A nanobody against the bacterial UPF0311 protein UC35_06885

The surface this nanobody covers on the bacterial UPF0311 protein UC35_06885 is made of several strands, their adjoining loops and a short helical stretch. The strands mix arginines and aspartates with hydrophobic side chains, while the helix is rich in alanine.

Target sequence: MIRTRPLFEMRLQVPQIVDMGDTPLGRRRIATVTGGSFHGERLRGEVVGAPAGDWLLQRKDGVTVLDVRLLLRTDDGEHIYMSYRGVRHGPADVMARLAAGEPVDPGSYYFRIVPVFETAATQYEWINKIVAVGTGRREPSGPVYAIEELL

Starting nanobody: EVQLVESGGGVVQPGGSLRLSCAASGFTFSFDWMYWYRQAAGIERELIASITLGGITKYVDSVKGRFTISRDNSENTMYLQMNSLRAEDTGLYYCAAIDDSWFYEPEGTGLYWGQGTLVTVSS

Predicted structure:
Amino acid sequence: MIRTRPLFEMRLQVPQIVDMGDTPLGRRRIATVTGGSFHGERLRGEVVGAPAGDWLLQRKDGVTVLDVRLLLRTDDGEHIYMSYRGVRHGPADVMARLAAGEPVDPGSYYFRIVPVFETAATQYEWINKIVAVGTGRREPSGPVYAIEELL
Amino acid sequence: EVQLVESGGGVVQPGGSLRLSCAASGFTFSFDWMYWYRQAAGIERELIASITLGGITKYVDSVKGRFTISRDNSENTMYLQMNSLRAEDTGLYYCAAIDDSWFYEPEGTGLYWGQGTLVTVSS
């Protein structure tokens, strides 16, 4: 069976989204990530606001596709590139309640990401050699991700 | 300012038909999800039909087979065709829509509501 352990929790600051409208692929939106934080046992720090963004696609079937590129800066001064793809979807009534600001169990909708990492930092070189997965959820502050390392 | 305006409500006999419309203004693009809700007297507003950007629909059992939700993305309009109407279908019908940008914005909500249109099914 696949086993995992926590890598970090990440919180993103996304103050503005450019809406490109309906394209042949669906609704394209570009979300600018201006900052954030990540905290885990082995690494922690901040999300660097430039360059950072999410090339969102709302598909015609109701699935949101995420395509994100971030730069992380650890609290000891190292840089880690992080990119991830993912999907978010759920039952129509759950999505409506979530959009209305109602309390919604994160387990009632599907929000999963597959991140990859890249760094030249010697103390973090192990992160170049792992496979990771994550779950996302919506909190009042914005999107929150729990990232897990595959063992 | 985004506004949703329902129309097409009225008085109809049991077994009759009505077609509701929901016209959106103040928003240039299609909404990600659109919905019909209804509220009978003394009851909480309930979701009865939903439609995705690409036209995938879902219905509650009480209206399935009798009601049809549709949307015209070029006109930014949604419809509800109601056939075989029953007395228990009487109520205030609301359209609602989601702009999915809200998921990322602090303190935001992304659900827009219309004012409602009254449907009365009576002999």
């Amino acid at each position: 069976m696949i086993r995992t352990r926590p890598l970090f929790e990440m919180r993103l600051q996304v103050p503005q989204i450019v809406d490109m409208g309906d394209t042949p692929l669906g609704r394209r939106r570009i979300a600018t990530v201006t900052g954030g934080s990540f905290h885990g046992e082995r690494l922690r720090g901040e999300v660097v606001g430039a360059p950072a963004g999410d090339w969102l696609l709302q598909r015609k079937d109701g699935v949101t596709v995420l395509d994100v590129r971030l730069l992380l800066r650890t609290d000891d001064g190292e840089h880690i590139y992080m990119s991830y793809r993912g999907v978010r979807h759920g039952p129509a009534d759950v999505m409506a309640r979530l959009a209305a600001g109602e309390p919604v169990d994160p387990g009632s909708y599907y929000f999963r990401i597959v991140p990859v990492f890249e760094t030249a930092a010697t103390q973090y070189e192990w992160i170049n050699k792992i496979v990771a997965v994550g779950t996302g959820r919506r909190e009042p502050s914005g999107p929150v991700y729990a990232i897990e390392e595959l063992l | 300012e985004v506004q949703l305006v329902e129309s097409g409500g009225g008085v109809v006999q049991p077994g009759g038909s009505l077609r509701l419309s929901c016209a959106a203004s103040g928003f240039t693009f299609s909404f990600d999800w659109m919905y019909w809700y209804r509220q009978a007297a003394g009851i909480e507003r309930e979701l009865i039909a939903s439609i995705t950007l690409g036209g995938i629909t879902k219905y509650v059992d009480s209206v399935k087979g009798r009601f049809t939700i549709s949307r015209d993305n070029s006109e930014n309009t949604m419809y509800l065709q109601m056939n075989s109407l029953r007395a228990e279908d009487t109520g205030l019908y609301y359209c609602a829509a989601i702009d999915d940008s809200w998921f990322y914005e602090p303190e935001g909500t992304g659900l827009y509501w219309g004012q409602g249109t009254l449907v009365t099914v009576s002999s």

All structures and binding effects described here are computed, and none is measured. Numbering runs sequentially along each chain and follows no antibody scheme. Each variant is built on the best design so far, the parent, and compared with it.

In the presence of K58E+S101G, predicted binding appears enhanced, and this variant becomes the parent. In CDR3, S101 hydrogen-bonds to target R29, whereas glycine only grazes R29 and I17. In CDR2, K58 has no lasting contact, and glutamate just reaches target A92. These contacts do not explain the gain or show which mutation supplies it.

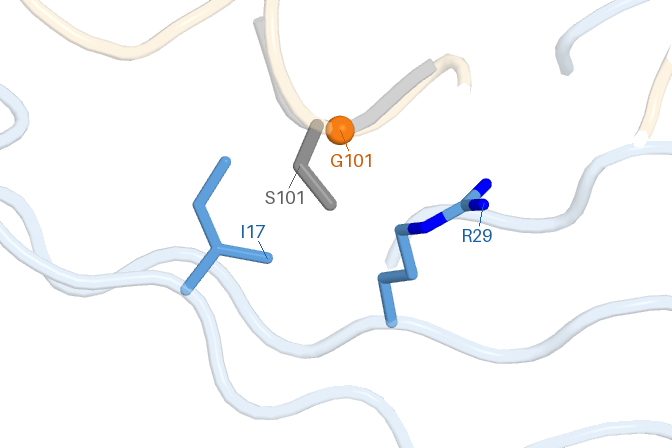
S101G beside target I17 and R29, with the old side chain in gray, the new in orange and target residues in blue. Only one of the repeated predictions is pictured each time, with dashes for its possible hydrogen bonds; only those that persist from model to model count as bonds in the text.

Modelled engagement of the target wanes sharply with S50L+Y104M. Binder Y104 lies against a hydrophobic patch of target V14, I17, L56 and P143, and methionine keeps all of these but L56. Leucine at 50 presses closer to target A92 than serine does. Either the missing ring or the added bulk could be responsible, and both mutations are dropped.

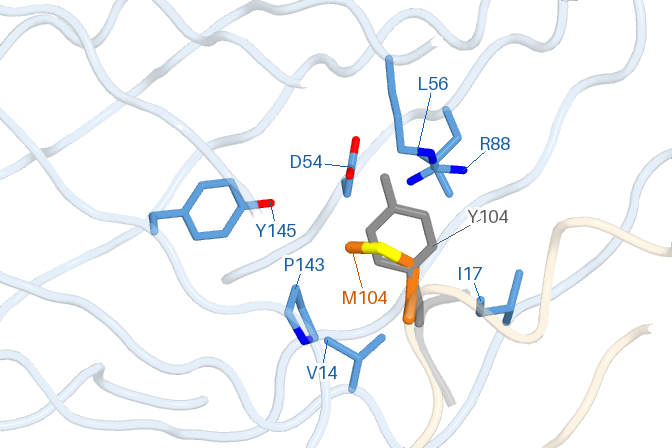
Y104M among target V14, I17, L56 and P143.

Relative to the parent, S30M+Y104I is predicted to be a poorer binder. Methionine at 30 keeps the backbone hydrogen bond to target R27 but loses serine's bond to target D22. Isoleucine at 104 leaves the hydrophobic patch and merely brushes target P140, which suggests that hydrophobicity alone cannot replace the tyrosine.

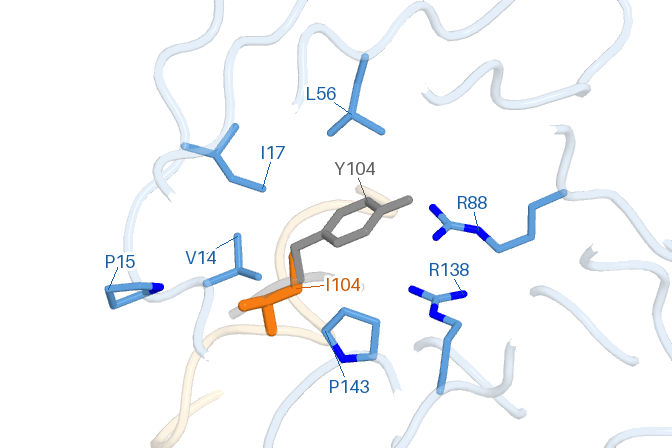
Y104I with target V14, I17, L56 and P143.

According to the prediction, F103D+G110S makes the binder worse at holding the target. Binder F103 nestles among target R88, L98, F111 and R138. Aspartate forms a salt bridge with R88 but gives up the other partners, while S110 preserves the backbone bond to target A99. The charge pair probably cannot repay the lost aromatic packing.

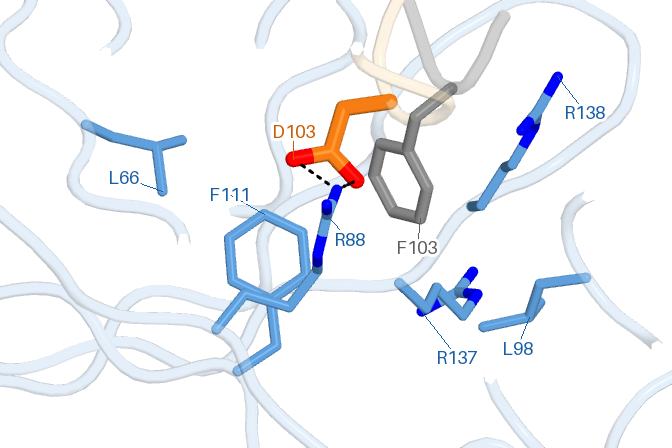
F103D with target R88, L98, F111 and R138.

The W33H+G108Y change hurts computed binding. Tyrosine at 108 adds contacts with target L98, G101, R138 and P140, where glycine only skims R138. However, histidine at 33 loses tryptophan's contact with target A92, and the hydrogen bonds from binder Y35 to target A92 and from binder E107 to target P140 disappear. The parent stays.

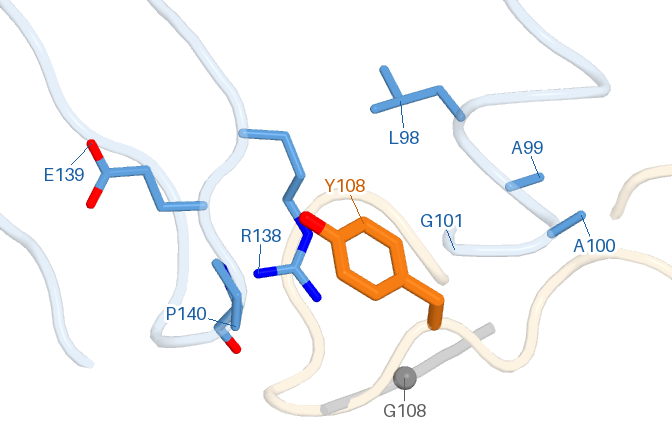
G108Y beside target L98, G101, R138 and P140.

With D100I+Y104N+P106N, predicted binding appears diminished. Binder D100 hydrogen-bonds to target T64 and pairs with target R88; isoleucine exchanges these for contact with target M95 and a backbone bond to target R29. Neither asparagine holds a stable contact, so the packing of Y104 is gone too. CDR3 also loses backbone bonds to target R138 and P140, suggesting a wider loosening of the loop.

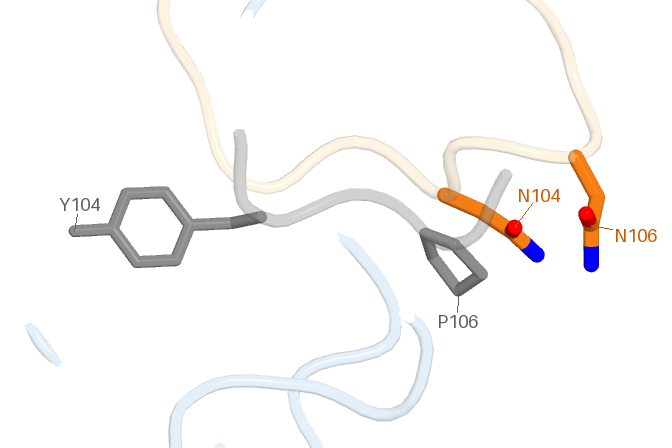
Y104N and P106N, with the old binder laid onto the new pose and no target residue near enough to draw.

Engagement by the E58K+G101N+E107D variant falls steeply in the model. Position 58 returns to a lysine without a regular partner, D107 keeps the backbone bond to target P140, and N101 rests against target I17 and R29, hydrogen-bonding to the latter. The contacts offer no clear reason for the loss, though the variant removes both mutations that produced the parent.

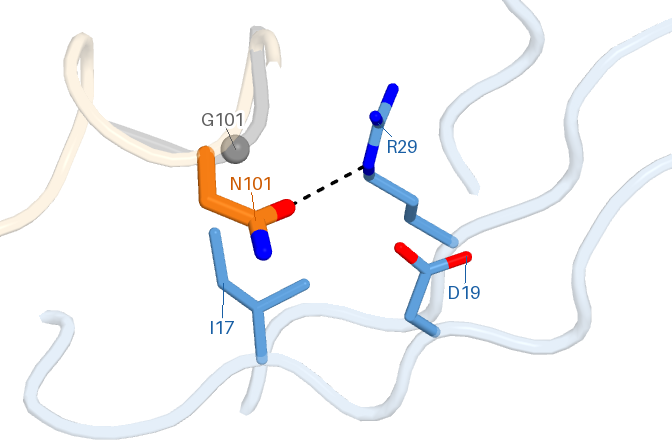
G101N beside target I17, D19 and R29.

Compared with the parent, W102Y+E105L+L111I is predicted to be a better binder, and all three mutations carry forward. E105 offers only a backbone bond to target R138; leucine keeps it and also lies against target V14, Q16 and I17. Y102 retains tryptophan's contacts with target L98 and A99 and gains a backbone bond to R138. I111 adds target A96 to leucine's partners, A99 and A100, and binder D32 and D99 gain salt bridges to target R27. Fuller coverage of nonpolar surface is a plausible cause, although no single mutation can take the credit.

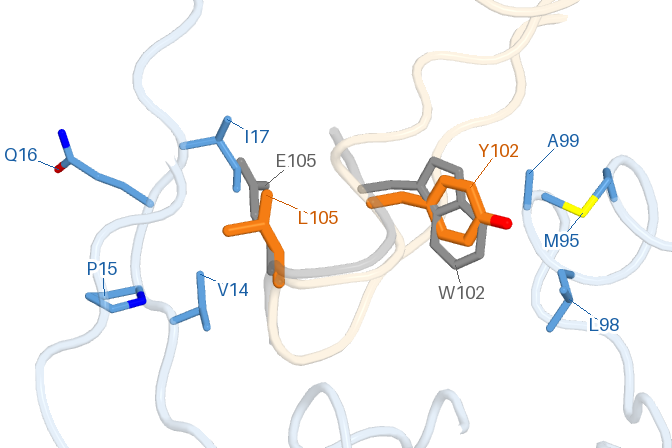
E105L and W102Y with target V14, Q16, I17, L98 and A99.

By the prediction, F29Y+T57A makes the binder better at holding the target, and this becomes the parent. Tyrosine at 29 sits against target D19, G21 and R27 as phenylalanine does, but no longer meets M20. Neither residue at 57 stays in touch with the target. A hydroxyl may suit the charged surroundings of position 29, but no new contact accounts for the gain.

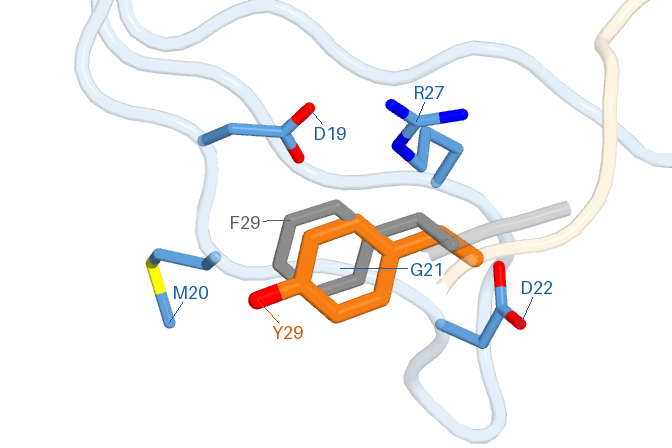
F29Y beside target D19, M20, G21 and R27.

The F103T+T109M change is expected to hurt binding. In this parent, F103 fills a site lined by target R88, L98, Y109, F111, R137 and R138. Threonine hydrogen-bonds to R88 and touches target A99, but seems too small to stand in for the ring. Methionine at binder position 109 loses the contact with target A100, and binder Y102 lets go of the helix.

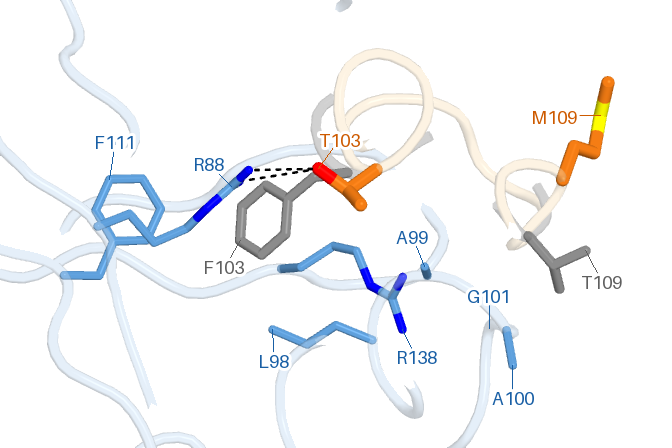
F103T and T109M with target R88, L98, A99, A100, F111 and R138.

In the presence of Y35A+D100E, predicted binding appears essentially unaffected, and the parent is retained. Alanine removes Y35's contacts with target A92 and A96, including a hydrogen bond. E100 leans on target Q58 in place of T64 and R88. New contacts, from binder W33 to target A96 and from binder Y104 to target A31 and D54, may compensate.

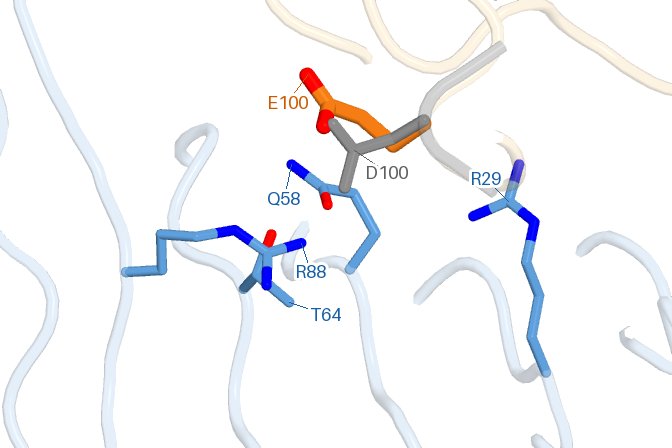
D100E among target R29, Q58, T64 and R88.

Computed engagement wanes with S30G+G108R. Glycine at 30 keeps the backbone bond to target R27 but loses serine's hydrogen bonding to target D22. Arginine at 108 makes only the backbone bond to target R138 that glycine already provides. The cost could lie in the lost serine, in a large side chain at 108, or in both.

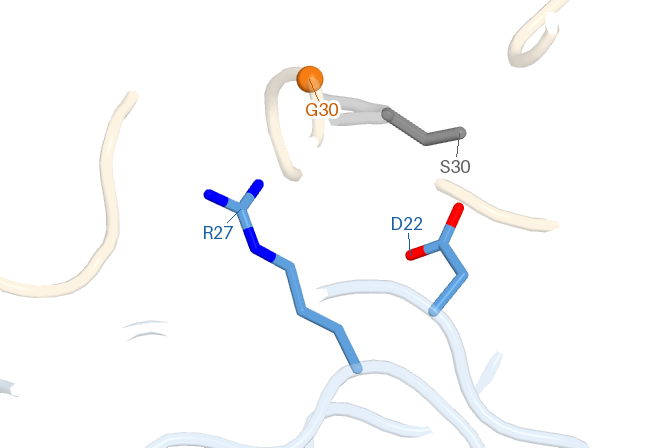
S30G beside target D22 and R27.

Relative to the parent, W33P+G108R is a far poorer binder in the model. Proline abandons tryptophan's contacts with target G62 and A92, and neighbouring binder D32 loses its salt bridge to target R29. R108 again keeps its backbone bond. Since the preceding variant shares G108R, the deeper fall suggests that W33P costs more than S30G, perhaps because proline also constrains the backbone.

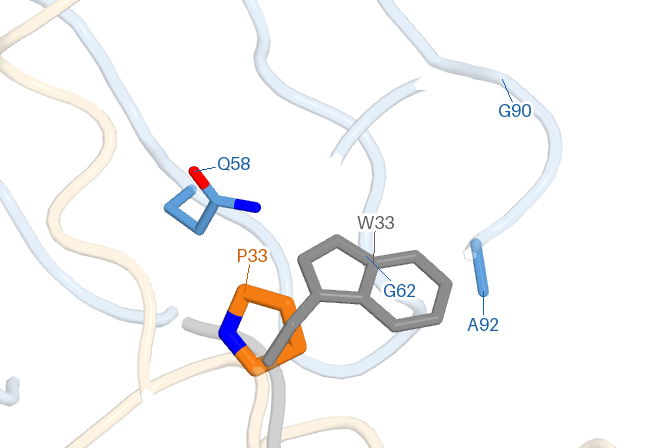
W33P with target Q58, G62, G90 and A92.

According to the prediction, S50T+F103S leaves the binder worse at holding the target. Threonine at 50 makes firmer contact with target A92, but serine at 103 scarcely reaches target R88 and R138, and the backbone bond from binder E107 to target P140 is lost. Vacating the phenylalanine's site is again the likely problem.

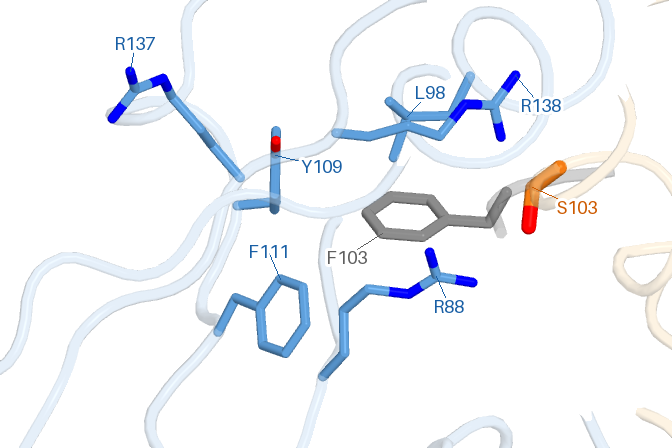
F103S with target R88, L98, Y109, F111, R137 and R138.

The T52F+D99F change hurts modelled binding. Binder D99, though close to the like charge of target D19, forms salt bridges with target R27 and R29; phenylalanine simply rests on R29. At 52, phenylalanine touches target Q58, K60 and G62 but cannot reproduce threonine's hydrogen bond to the K60 backbone. Both mutations trade polar pairing for bulk, apparently a poor exchange overall.

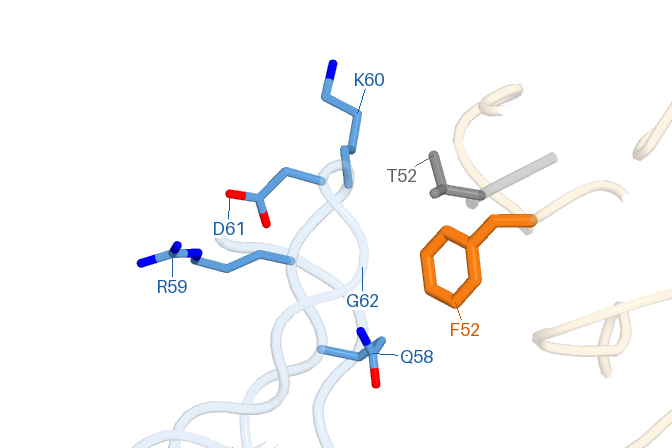
T52F beside target Q58, K60, D61 and G62.

With D99Q+D100E+G101I, predicted binding appears diminished. Q99 keeps a hydrogen bond to target R29 but has no charge for the salt bridges. Here E100 preserves aspartate's links to target T64 and R88, while I101 presses on target I17 and R29, which glycine hardly reaches. The lost charge at 99 and the added side chain at 101 are the likelier causes.

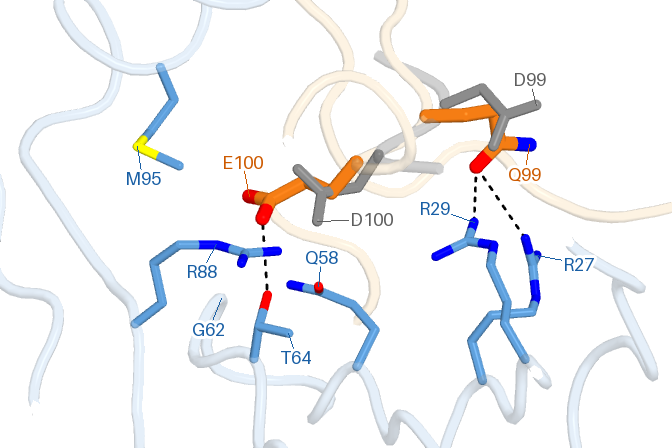
D100E and D99Q with target R27, R29, T64 and R88.

Predicted engagement drops sharply with S50M+L53W+F103E. Glutamate at 103 pairs with target R88 and still touches R138, but loses target L98, Y109, F111 and R137. M50 settles against target A92, and W53 adds target D22 to leucine's contacts with G26 and K60. A charge seems ill suited to the ring's site, and bulk at 50 or 53 may add to the cost.

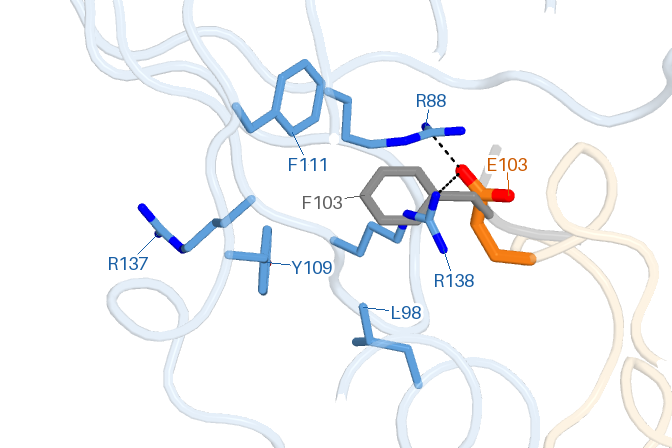
F103E with target R88, L98, Y109, F111, R137 and R138.

The best design overall carries F29Y+T57A+K58E+S101G+W102Y+E105L+L111I. It is predicted to bind far better than the starting nanobody, and its interface is modelled with confidence.

Final nanobody: EVQLVESGGGVVQPGGSLRLSCAASGFTYSFDWMYWYRQAAGIERELIASITLGGIAEYVDSVKGRFTISRDNSENTMYLQMNSLRAEDTGLYYCAAIDDGYFYLPEGTGIYWGQGTLVTVSS

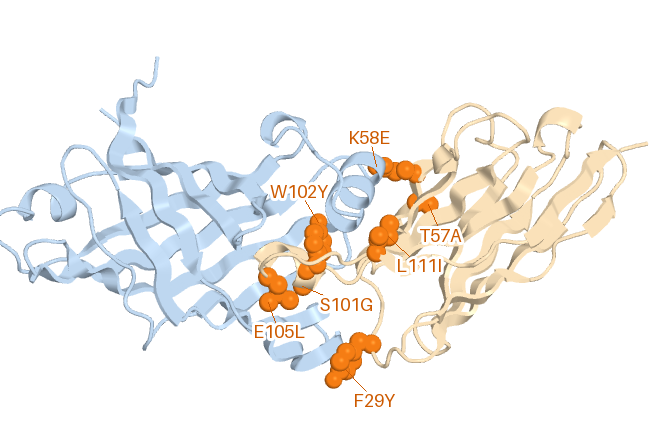
The whole final complex, with the target in pale blue, the binder in pale orange and side chains that differ from the start as orange spheres.

Against this target, the predictions favor a CDR3 that lays aromatic and aliphatic side chains across the strands and helix. Binder F103 occupies the site around target R88, L98, F111 and R138. Binder Y104 and L105 cover target V14, I17 and L56, while binder Y102 and I111 lie along the helix. Backbone hydrogen bonds to target A99, R138 and P140 pin the loop, and the favored designs have glycine at binder positions 101 and 108.

Around that core, the predictions favor aspartates at 32 and 99 facing target R27 and R29, small hydroxyl side chains at 30 and 52 for target D22 and the K60 backbone, tyrosine at 29, and tryptophan at 33 spanning target G62 and A92. Binder Y35 and D100 look more negotiable. Because the mutations always come in groups, these preferences remain inferences. The changes to avoid, by the predictions, are small or charged residues at 103, loss of the ring at 104, a neutral residue at 99, proline at 33, and larger side chains at 50, 101 or 108, even where they add contacts.